# Fitting a minibinder to the acetolactate synthase small subunit

This site on the gammaproteobacterial acetolactate synthase small subunit posed a mixed chemical problem: hydrophobic side chains lay among polar groups and charges of both signs. A 74-residue minibinder had to cover the former without stranding the latter. All structures and binding outcomes were computed, and none was measured in the lab.

Target: MKRIISVLMENAPGALSRIVGVFSQRGYNVDSLCVAPTDDASLSRLTIITHGDDKVIEQITKQVNKLIDVLKVVDLTEGTHIERELMLIKVATRTESVRAEVKRNSDIFRARIVDVNVNNYTIEITGTTDKLDAFATTMGQCAEIIESSRTGVCGLARGDRALRP

Starting binder: GYEENFQAGKALAYEYREDLVYLARMTLDRGNSLDEAVTAVAGMLESYMPEDLTAEEKKIYKEAYKEVLEELLQ

Backbone model:
Amino acid sequence: MKRIISVLMENAPGALSRIVGVFSQRGYNVDSLCVAPTDDASLSRLTIITHGDDKVIEQITKQVNKLIDVLKVVDLTEGTHIERELMLIKVATRTESVRAEVKRNSDIFRARIVDVNVNNYTIEITGTTDKLDAFATTMGQCAEIIESSRTGVCGLARGDRALRP
Amino acid sequence: GYEENFQAGKALAYEYREDLVYLARMTLDRGNSLDEAVTAVAGMLESYMPEDLTAEEKKIYKEAYKEVLEELLQ
């Protein structure tokens, strides 16, 4: 079962490594990892997508909470929340027919063509993992995928619930 | 409830039916299954669906998309 765990942590040397170490030492799956500073530059927010049952998530939460750098851990899966990810994908556009299909599919997925060259387009898309996966599959059906780069998922709880110091 | 969400999913699919059929045909023409076409359509329609749907509600919408596609592809 897919789980979304968010961690609020101090921006200290080695903090990220210690958190990732909990996952690697215990063999916990990491499908996606996204980290960046919060609006408070001393603090960072990490979002991890993993798979596990309630027992696994309880163990992850307990172990991560023990780390000196960690202020709070929340399982976003348990409530209403928002998930977002950004992907940049470069596709070969060697014919006008391919360029037209790439353009049409970009428009219907509400993606943006952000770079145009004679033989390739680069497209930016944001949304859920499912939307991005569907887009990548669609691009592969109409054009050769040269490369892609994804940020991983970030998430926030909806409503009044917040992850704060 | 289920019935309200199922009808909303159908309404959404019908609204974008031209693009749904285009995407589904491209998927099927590559030898993929109908379920794979429904998955592609569901990904596309995420841009147009309500932002606050639960995972269960999204599943109901996806069931509706499949029914609409079966009708439109006849």

Residues numbered up to 74 below belong to the binder, and higher numbers to the target. At the start, binder helix 1 lay against target R104, I108, F109 and Q141, helix 2 reached from I108 to K131, and the following loop met R84 and R158. Each variant was built on, and compared with, the best design so far, called the incumbent.

## 1. T27Q

Taken alone, T27Q was predicted to bind less tightly than the incumbent. In helix 1, both threonine and glutamine hydrogen-bonded to target Q141. The longer, more flexible side chain added nothing, but the contacts did not explain the decline.

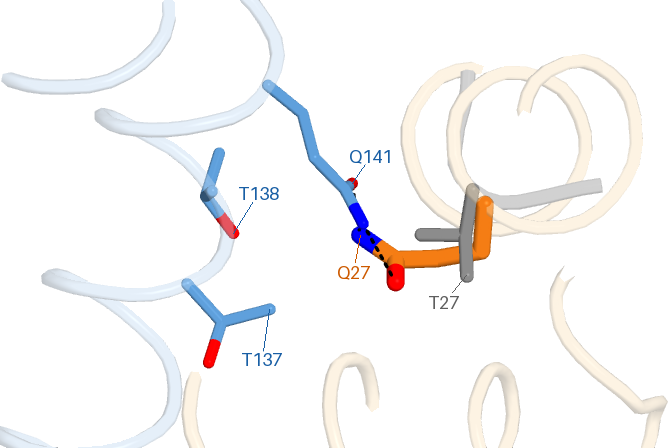
T27Q near target T137, T138 and Q141, with the old side chain gray, the new one orange and target residues blue. The close-ups each come from a single predicted structure, whose polar contacts are dashed; the description keeps to bonds found in a majority of the models.

## 2. E18D + E46D

E18D + E46D came out behind the incumbent in predicted binding. E18 in helix 1 had only grazed target R104, while E46 in helix 2 had hydrogen-bonded to T128 and rested against T128 and K131, close to the like-charged D130. Both mutations kept the charge and shortened its reach. The variant could not be placed reliably on the target, so neither could be blamed individually.

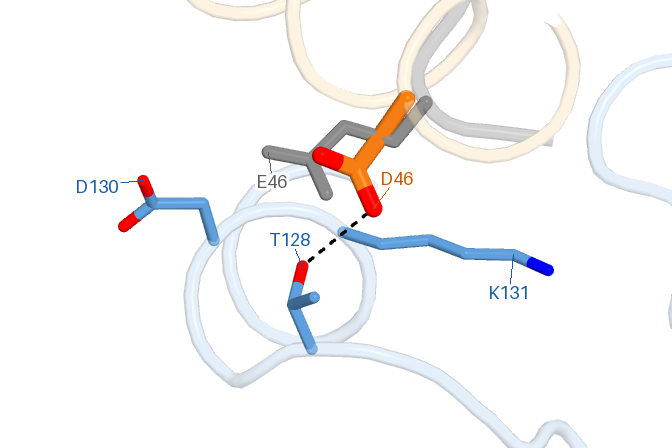
E46D beside target T128, D130 and K131.

## 3. G43V + E46L

For G43V + E46L, modelled binding worsened sharply. G43 in helix 2 had sat just within reach of target F109, D130, K131 and A134, where a branched valine may have been too bulky. Leucine could not reproduce the hydrogen bond from E46 to T128. With no dependable bound structure, both explanations remained conjecture.

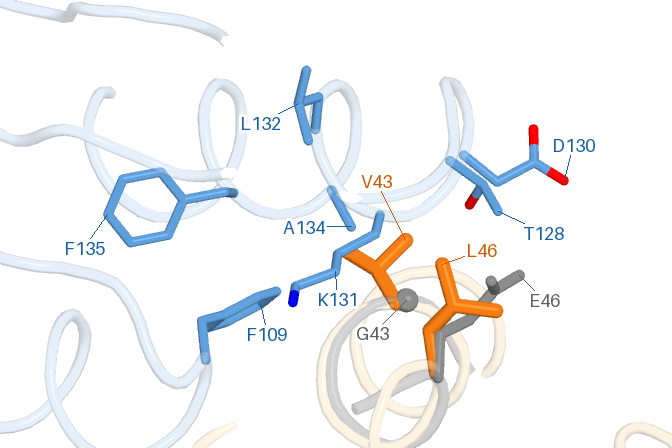
G43V + E46L laid onto the earlier design's pose, with target residues including F109, T128, D130, K131 and A134.

## 4. L23K

On its own, L23K was expected to bind far less tightly than the incumbent. L23 in helix 1 had nestled against target F109 and T138. The lysine variant had no trustworthy pose, plausibly because a charged amine is costly to bury beside an aromatic ring and a threonine.

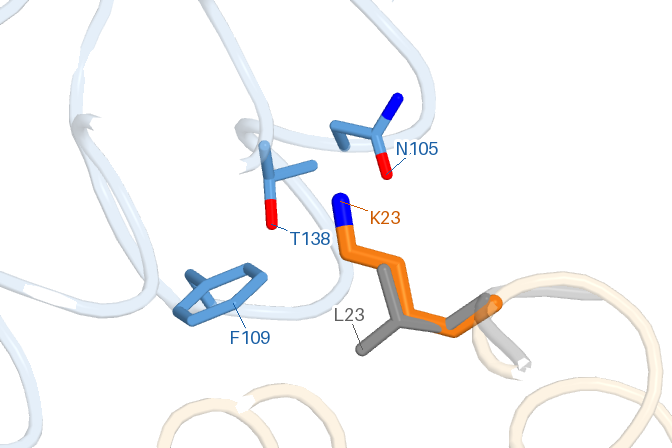
L23K laid onto the earlier design's pose, near target N105, F109 and T138.

## 5. T27W + E51D

T27W + E51D finished far ahead in predicted binding and became the incumbent. Tryptophan gave up the hydrogen bond to target Q141 but spread across T137, T138 and Q141 and hydrogen-bonded to T138. In the loop, D51 kept the salt bridge to R84 and the backbone hydrogen bond to R158, and added a salt bridge to R158.

Elsewhere, binder R30 paired with target E101 and Y48 hydrogen-bonded to R110, while Y22 left N105 and S47 lost its bond to the F109 backbone. Broader packing and better charge pairing could both have helped, and the credit could not be divided.

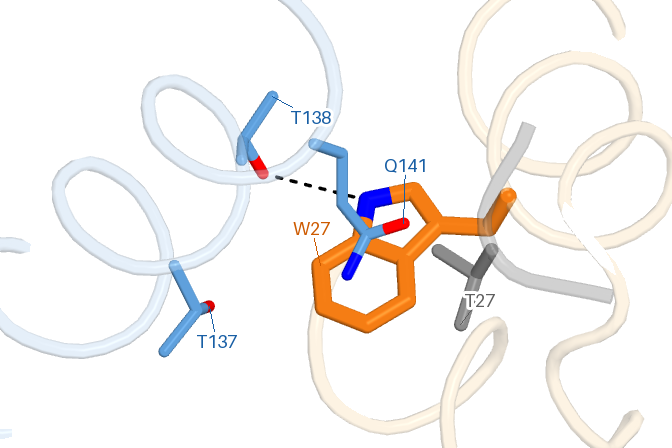
T27W with target T137, T138 and Q141.

## 6. N32T + G43M

With N32T + G43M, computed binding fell steeply. Loop residue N32 had hydrogen-bonded to target Q141, whereas threonine made no lasting contact. Methionine pressed against D130, K131 and A134, where glycine had hardly reached. Binder Y22 regained N105 and M26 met T138, but W27 lost its packing on T138 and R30 its bridge to E101. Filling the space at 43 may have displaced the binder, though N32T could also have been responsible.

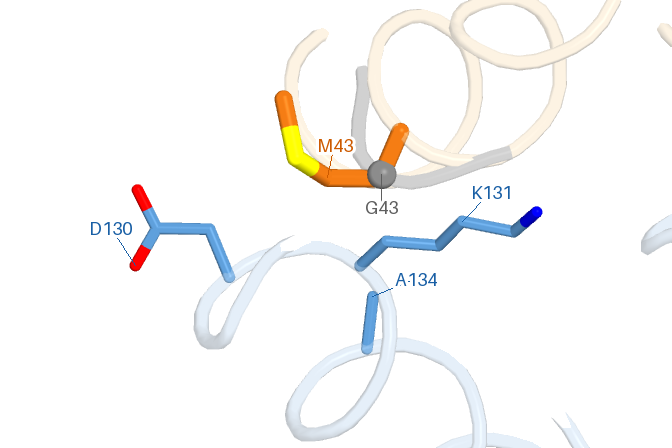
G43M with target D130, K131 and A134.

## 7. Y16W + Y22R

As a pair, Y16W + Y22R was predicted to bind much more weakly than the incumbent. Both sat in helix 1. Y16 had merely brushed target R110, and tryptophan found no stable contact. Y22 had covered R104 and I108, but arginine left I108 and set a positive charge beside R104. Binder D19 also lost its bridge to R104, and L23 its packing on T138. Repulsion and lost hydrophobic cover probably outweighed new hydrogen bonds from S47 and Y48.

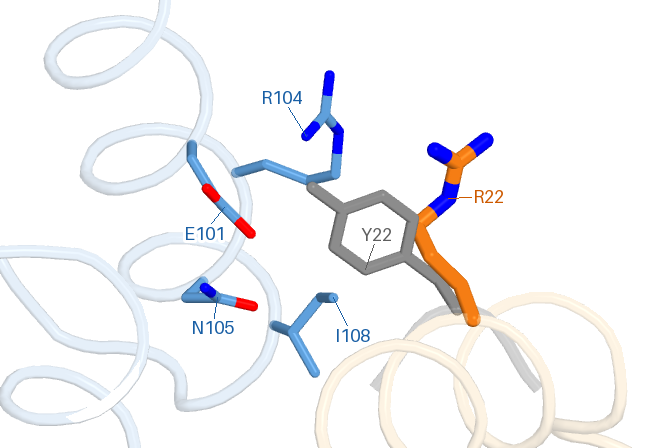
Y22R among target E101, R104, N105 and I108.

## 8. N32G + D51E

N32G + D51E trailed the incumbent in modelled binding. Glycine removed the hydrogen bond to target Q141. Glutamate kept the salt bridges to R84 and R158, but the backbone hydrogen bond to R158 disappeared. Either loss could have mattered, as could glycine's added flexibility.

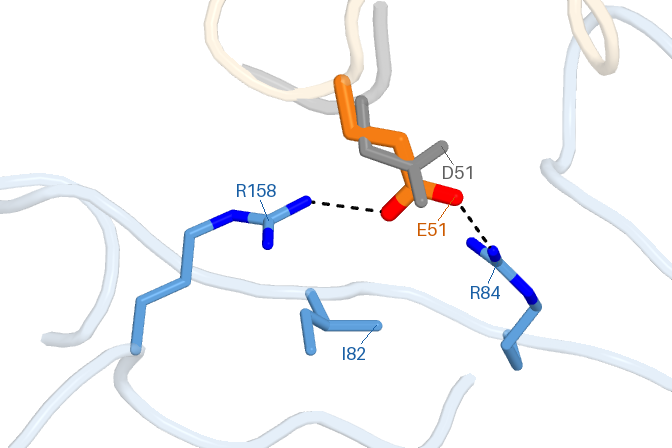
D51E with target I82, R84 and R158.

## 9. E18D + D51S

For E18D + D51S, predicted binding worsened. Position 18 stayed at the fringe of target R104. Serine hydrogen-bonded to R158 but, being neutral, formed no salt bridge to either R84 or R158. That lost pairing was the more visible explanation, although E18D could not be excluded.

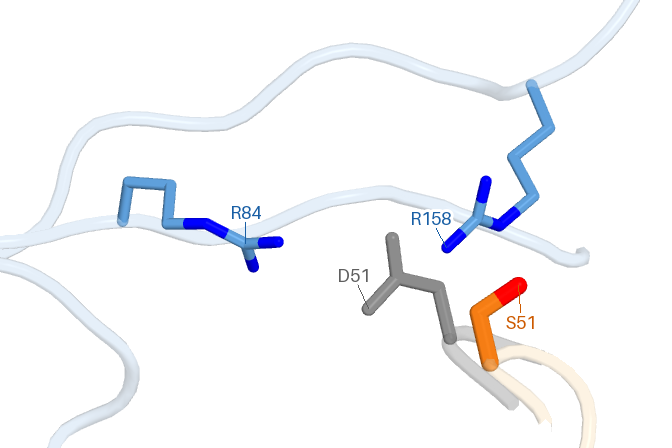
D51S with target R84 and R158.

## 10. W27Y + Y48K

Taken together, W27Y + Y48K was expected to hold the target less tightly than the incumbent. Tyrosine at 27 still covered target T137, T138 and Q141, and hydrogen-bonded to both the side chain and backbone of T138. In helix 2, Y48 had lain against R110 and hydrogen-bonded to it, whereas lysine offered only a like charge. Position 48 therefore seemed the likelier cause.

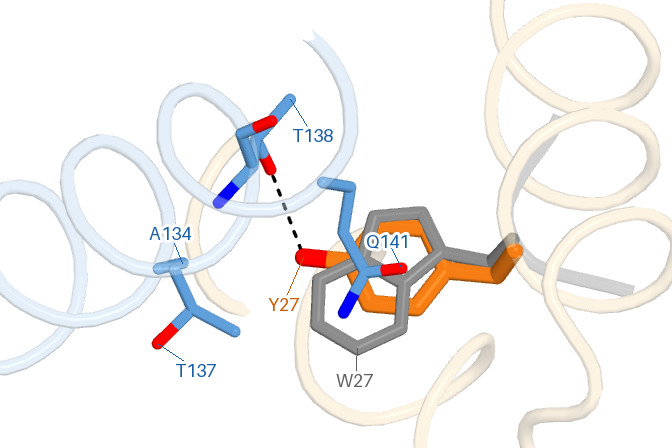
W27Y with target A134, T137, T138 and Q141.

## 11. N32Y + Y48F

N32Y + Y48F landed far behind the incumbent in computed binding. Tyrosine at 32 kept a hydrogen bond to target Q141 and added packing there. Phenylalanine stayed against R110 but lacked the hydroxyl to bond with it. Binder D19 gained a bridge to R110, and M26 replaced L23 against T138. These modest changes did not readily explain so large a drop.

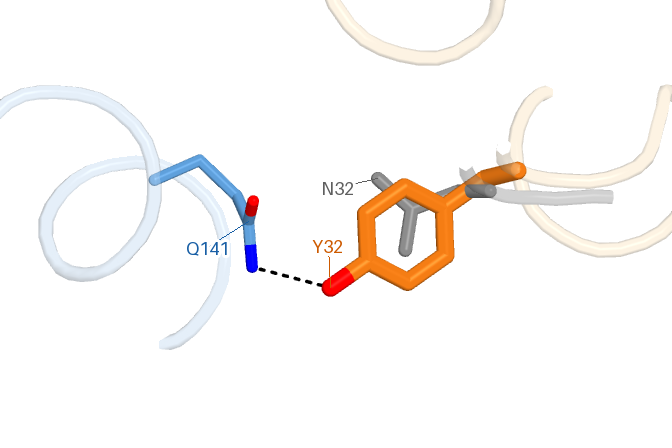
N32Y with target Q141.

## 12. E46D

With E46D, predicted binding held about level, and the incumbent stayed. Aspartate kept the hydrogen bond and packing with target T128, and remained near the like-charged D130. This cast some suspicion on E18D in variant 2, although that variant had a different parent.

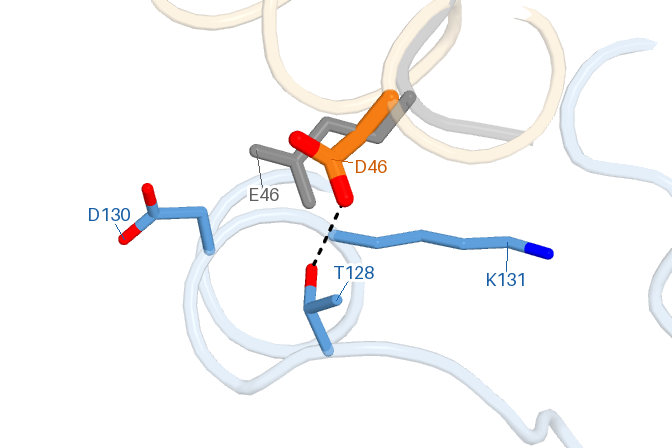
E46D near target T128, D130 and K131.

## 13. D19N + E46V

D19N + E46V was predicted to bind about as tightly as the incumbent and was not kept. Asparagine in helix 1 stayed against target I108 but lost the salt bridge to R104. Valine traded the T128 contacts for packing on K131 and removed the charge near D130. Either the lost interactions mattered little, or relief of that repulsion offset them.

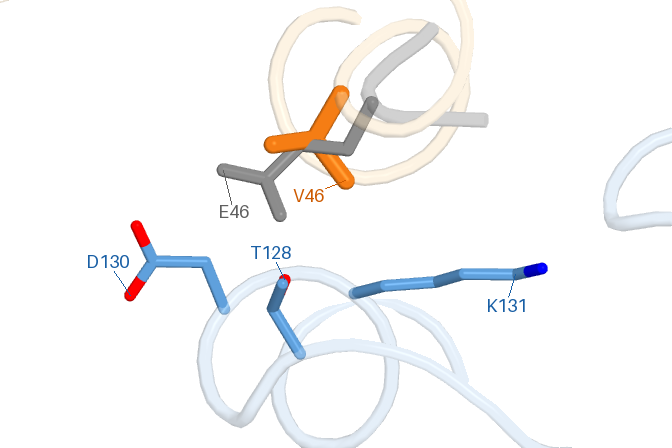
E46V near target T128, D130 and K131.

## 14. N32Q

N32Q came out behind the incumbent in modelled binding. The amide, one methylene longer, only skimmed target Q141. Binder W27 gained a hydrogen bond to Q141 and Y22 regained N105, but the W27 packing on T138, the R30 bridge to E101 and the Y48 bond to R110 were lost. Every variant replacing N32 had fared worse, even one that kept a bond to Q141, suggesting that asparagine's size or loop geometry mattered.

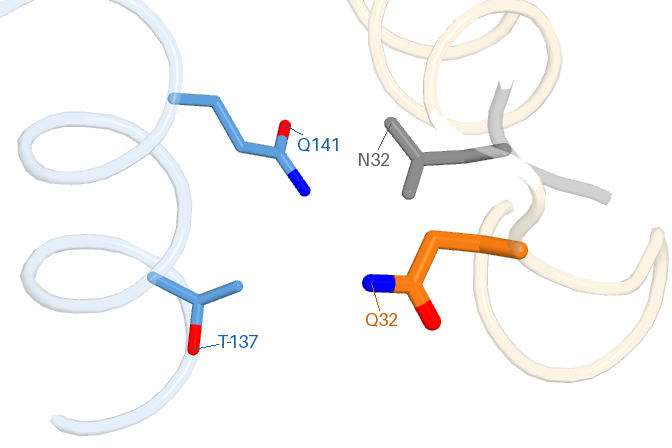
N32Q with target T137 and Q141.

## 15. L20V

For L20V, computed binding improved, making it the incumbent. Neither side chain at this helix 1 position touched the target consistently. Binder S47 now rested against target R110, Y48 switched its hydrogen bond from R110 to the I108 backbone, and L23 lost contact with T138. The smaller side chain may have acted indirectly, by adjusting how the binder's helices settled.

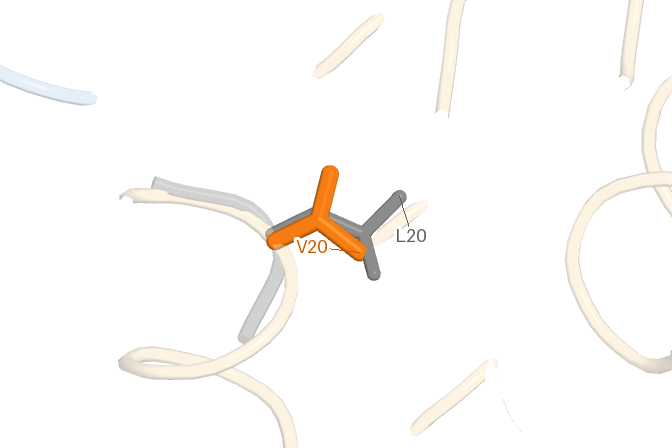
L20V, with no target residue close enough to be drawn.

## 16. A8K + P50K

A8K + P50K was predicted to bind far more tightly and became the incumbent. Neither position, 8 in helix 1 or 50 in the loop, held a contact with the target before or after. However, binder D52 gained salt bridges to target R84 and R158, and E46 packed against K131. D51 lost its bridge to R84 and its backbone bond to R158, and D19 its bridge to R104. Removing proline may have freed the loop to present D52, but the two mutations were never separated.

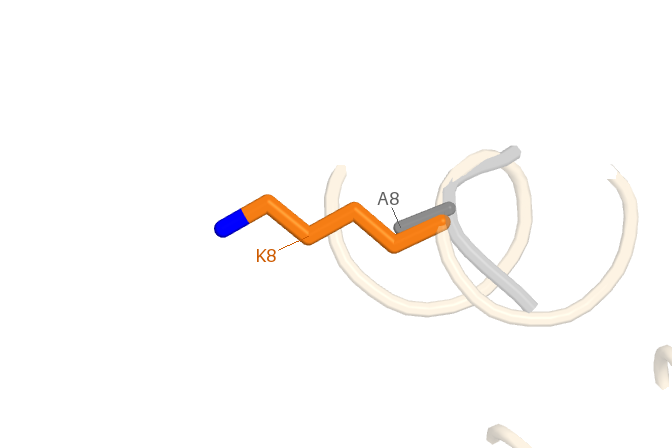
A8K, with no target residue close enough to be drawn.

## The final design

The best design overall carried A8K + L20V + T27W + P50K + E51D. It had a confidently modelled interface and far better predicted binding than the start.

Final binder: GYEENFQKGKALAYEYREDVVYLARMWLDRGNSLDEAVTAVAGMLESYMKDDLTAEEKKIYKEAYKEVLEELLQ

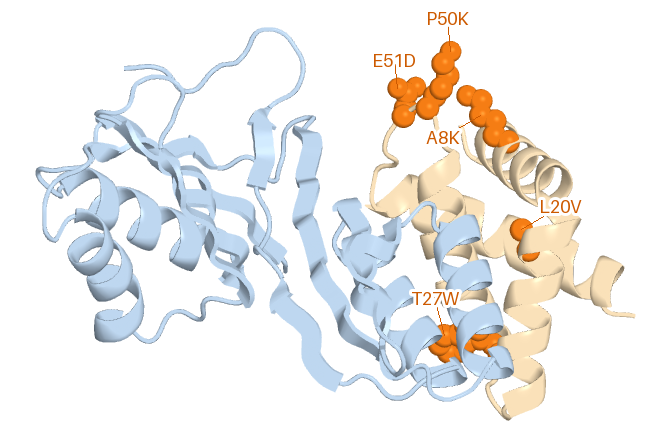
The final complex, with the target pale blue, the binder pale orange and side chains that differ from the start as orange spheres.

## What the predictions favored

The predictions favored hydrophobic cover for target I108 and F109, supplied by binder Y22, L23, M44 and Y48, and a broad aromatic at 27 across T137, T138 and Q141. Around Q141 they favored N32, alongside M26 and an R30 that also paired with target E101. On helix 2, S47 and Y48 combined packing on R110 with hydrogen bonds to the target backbone. Target R84 and R158 suited an acidic loop residue, finally D52, while binder K58 in helix 3 paired with D130. Position 46 tolerated aspartate or valine, and the D19 bridge to R104 appeared dispensable.

The predictions argued against lysine at 23, glutamine at 27 and replacing N32. On the weaker evidence of paired mutations, they also disfavored positive charges facing R104 or R110, bulk at G43 and loss of the loop's acid. Positions without direct contact deserved attention too, since mutations there yielded predicted gains, apparently by repositioning the residues that did touch the target.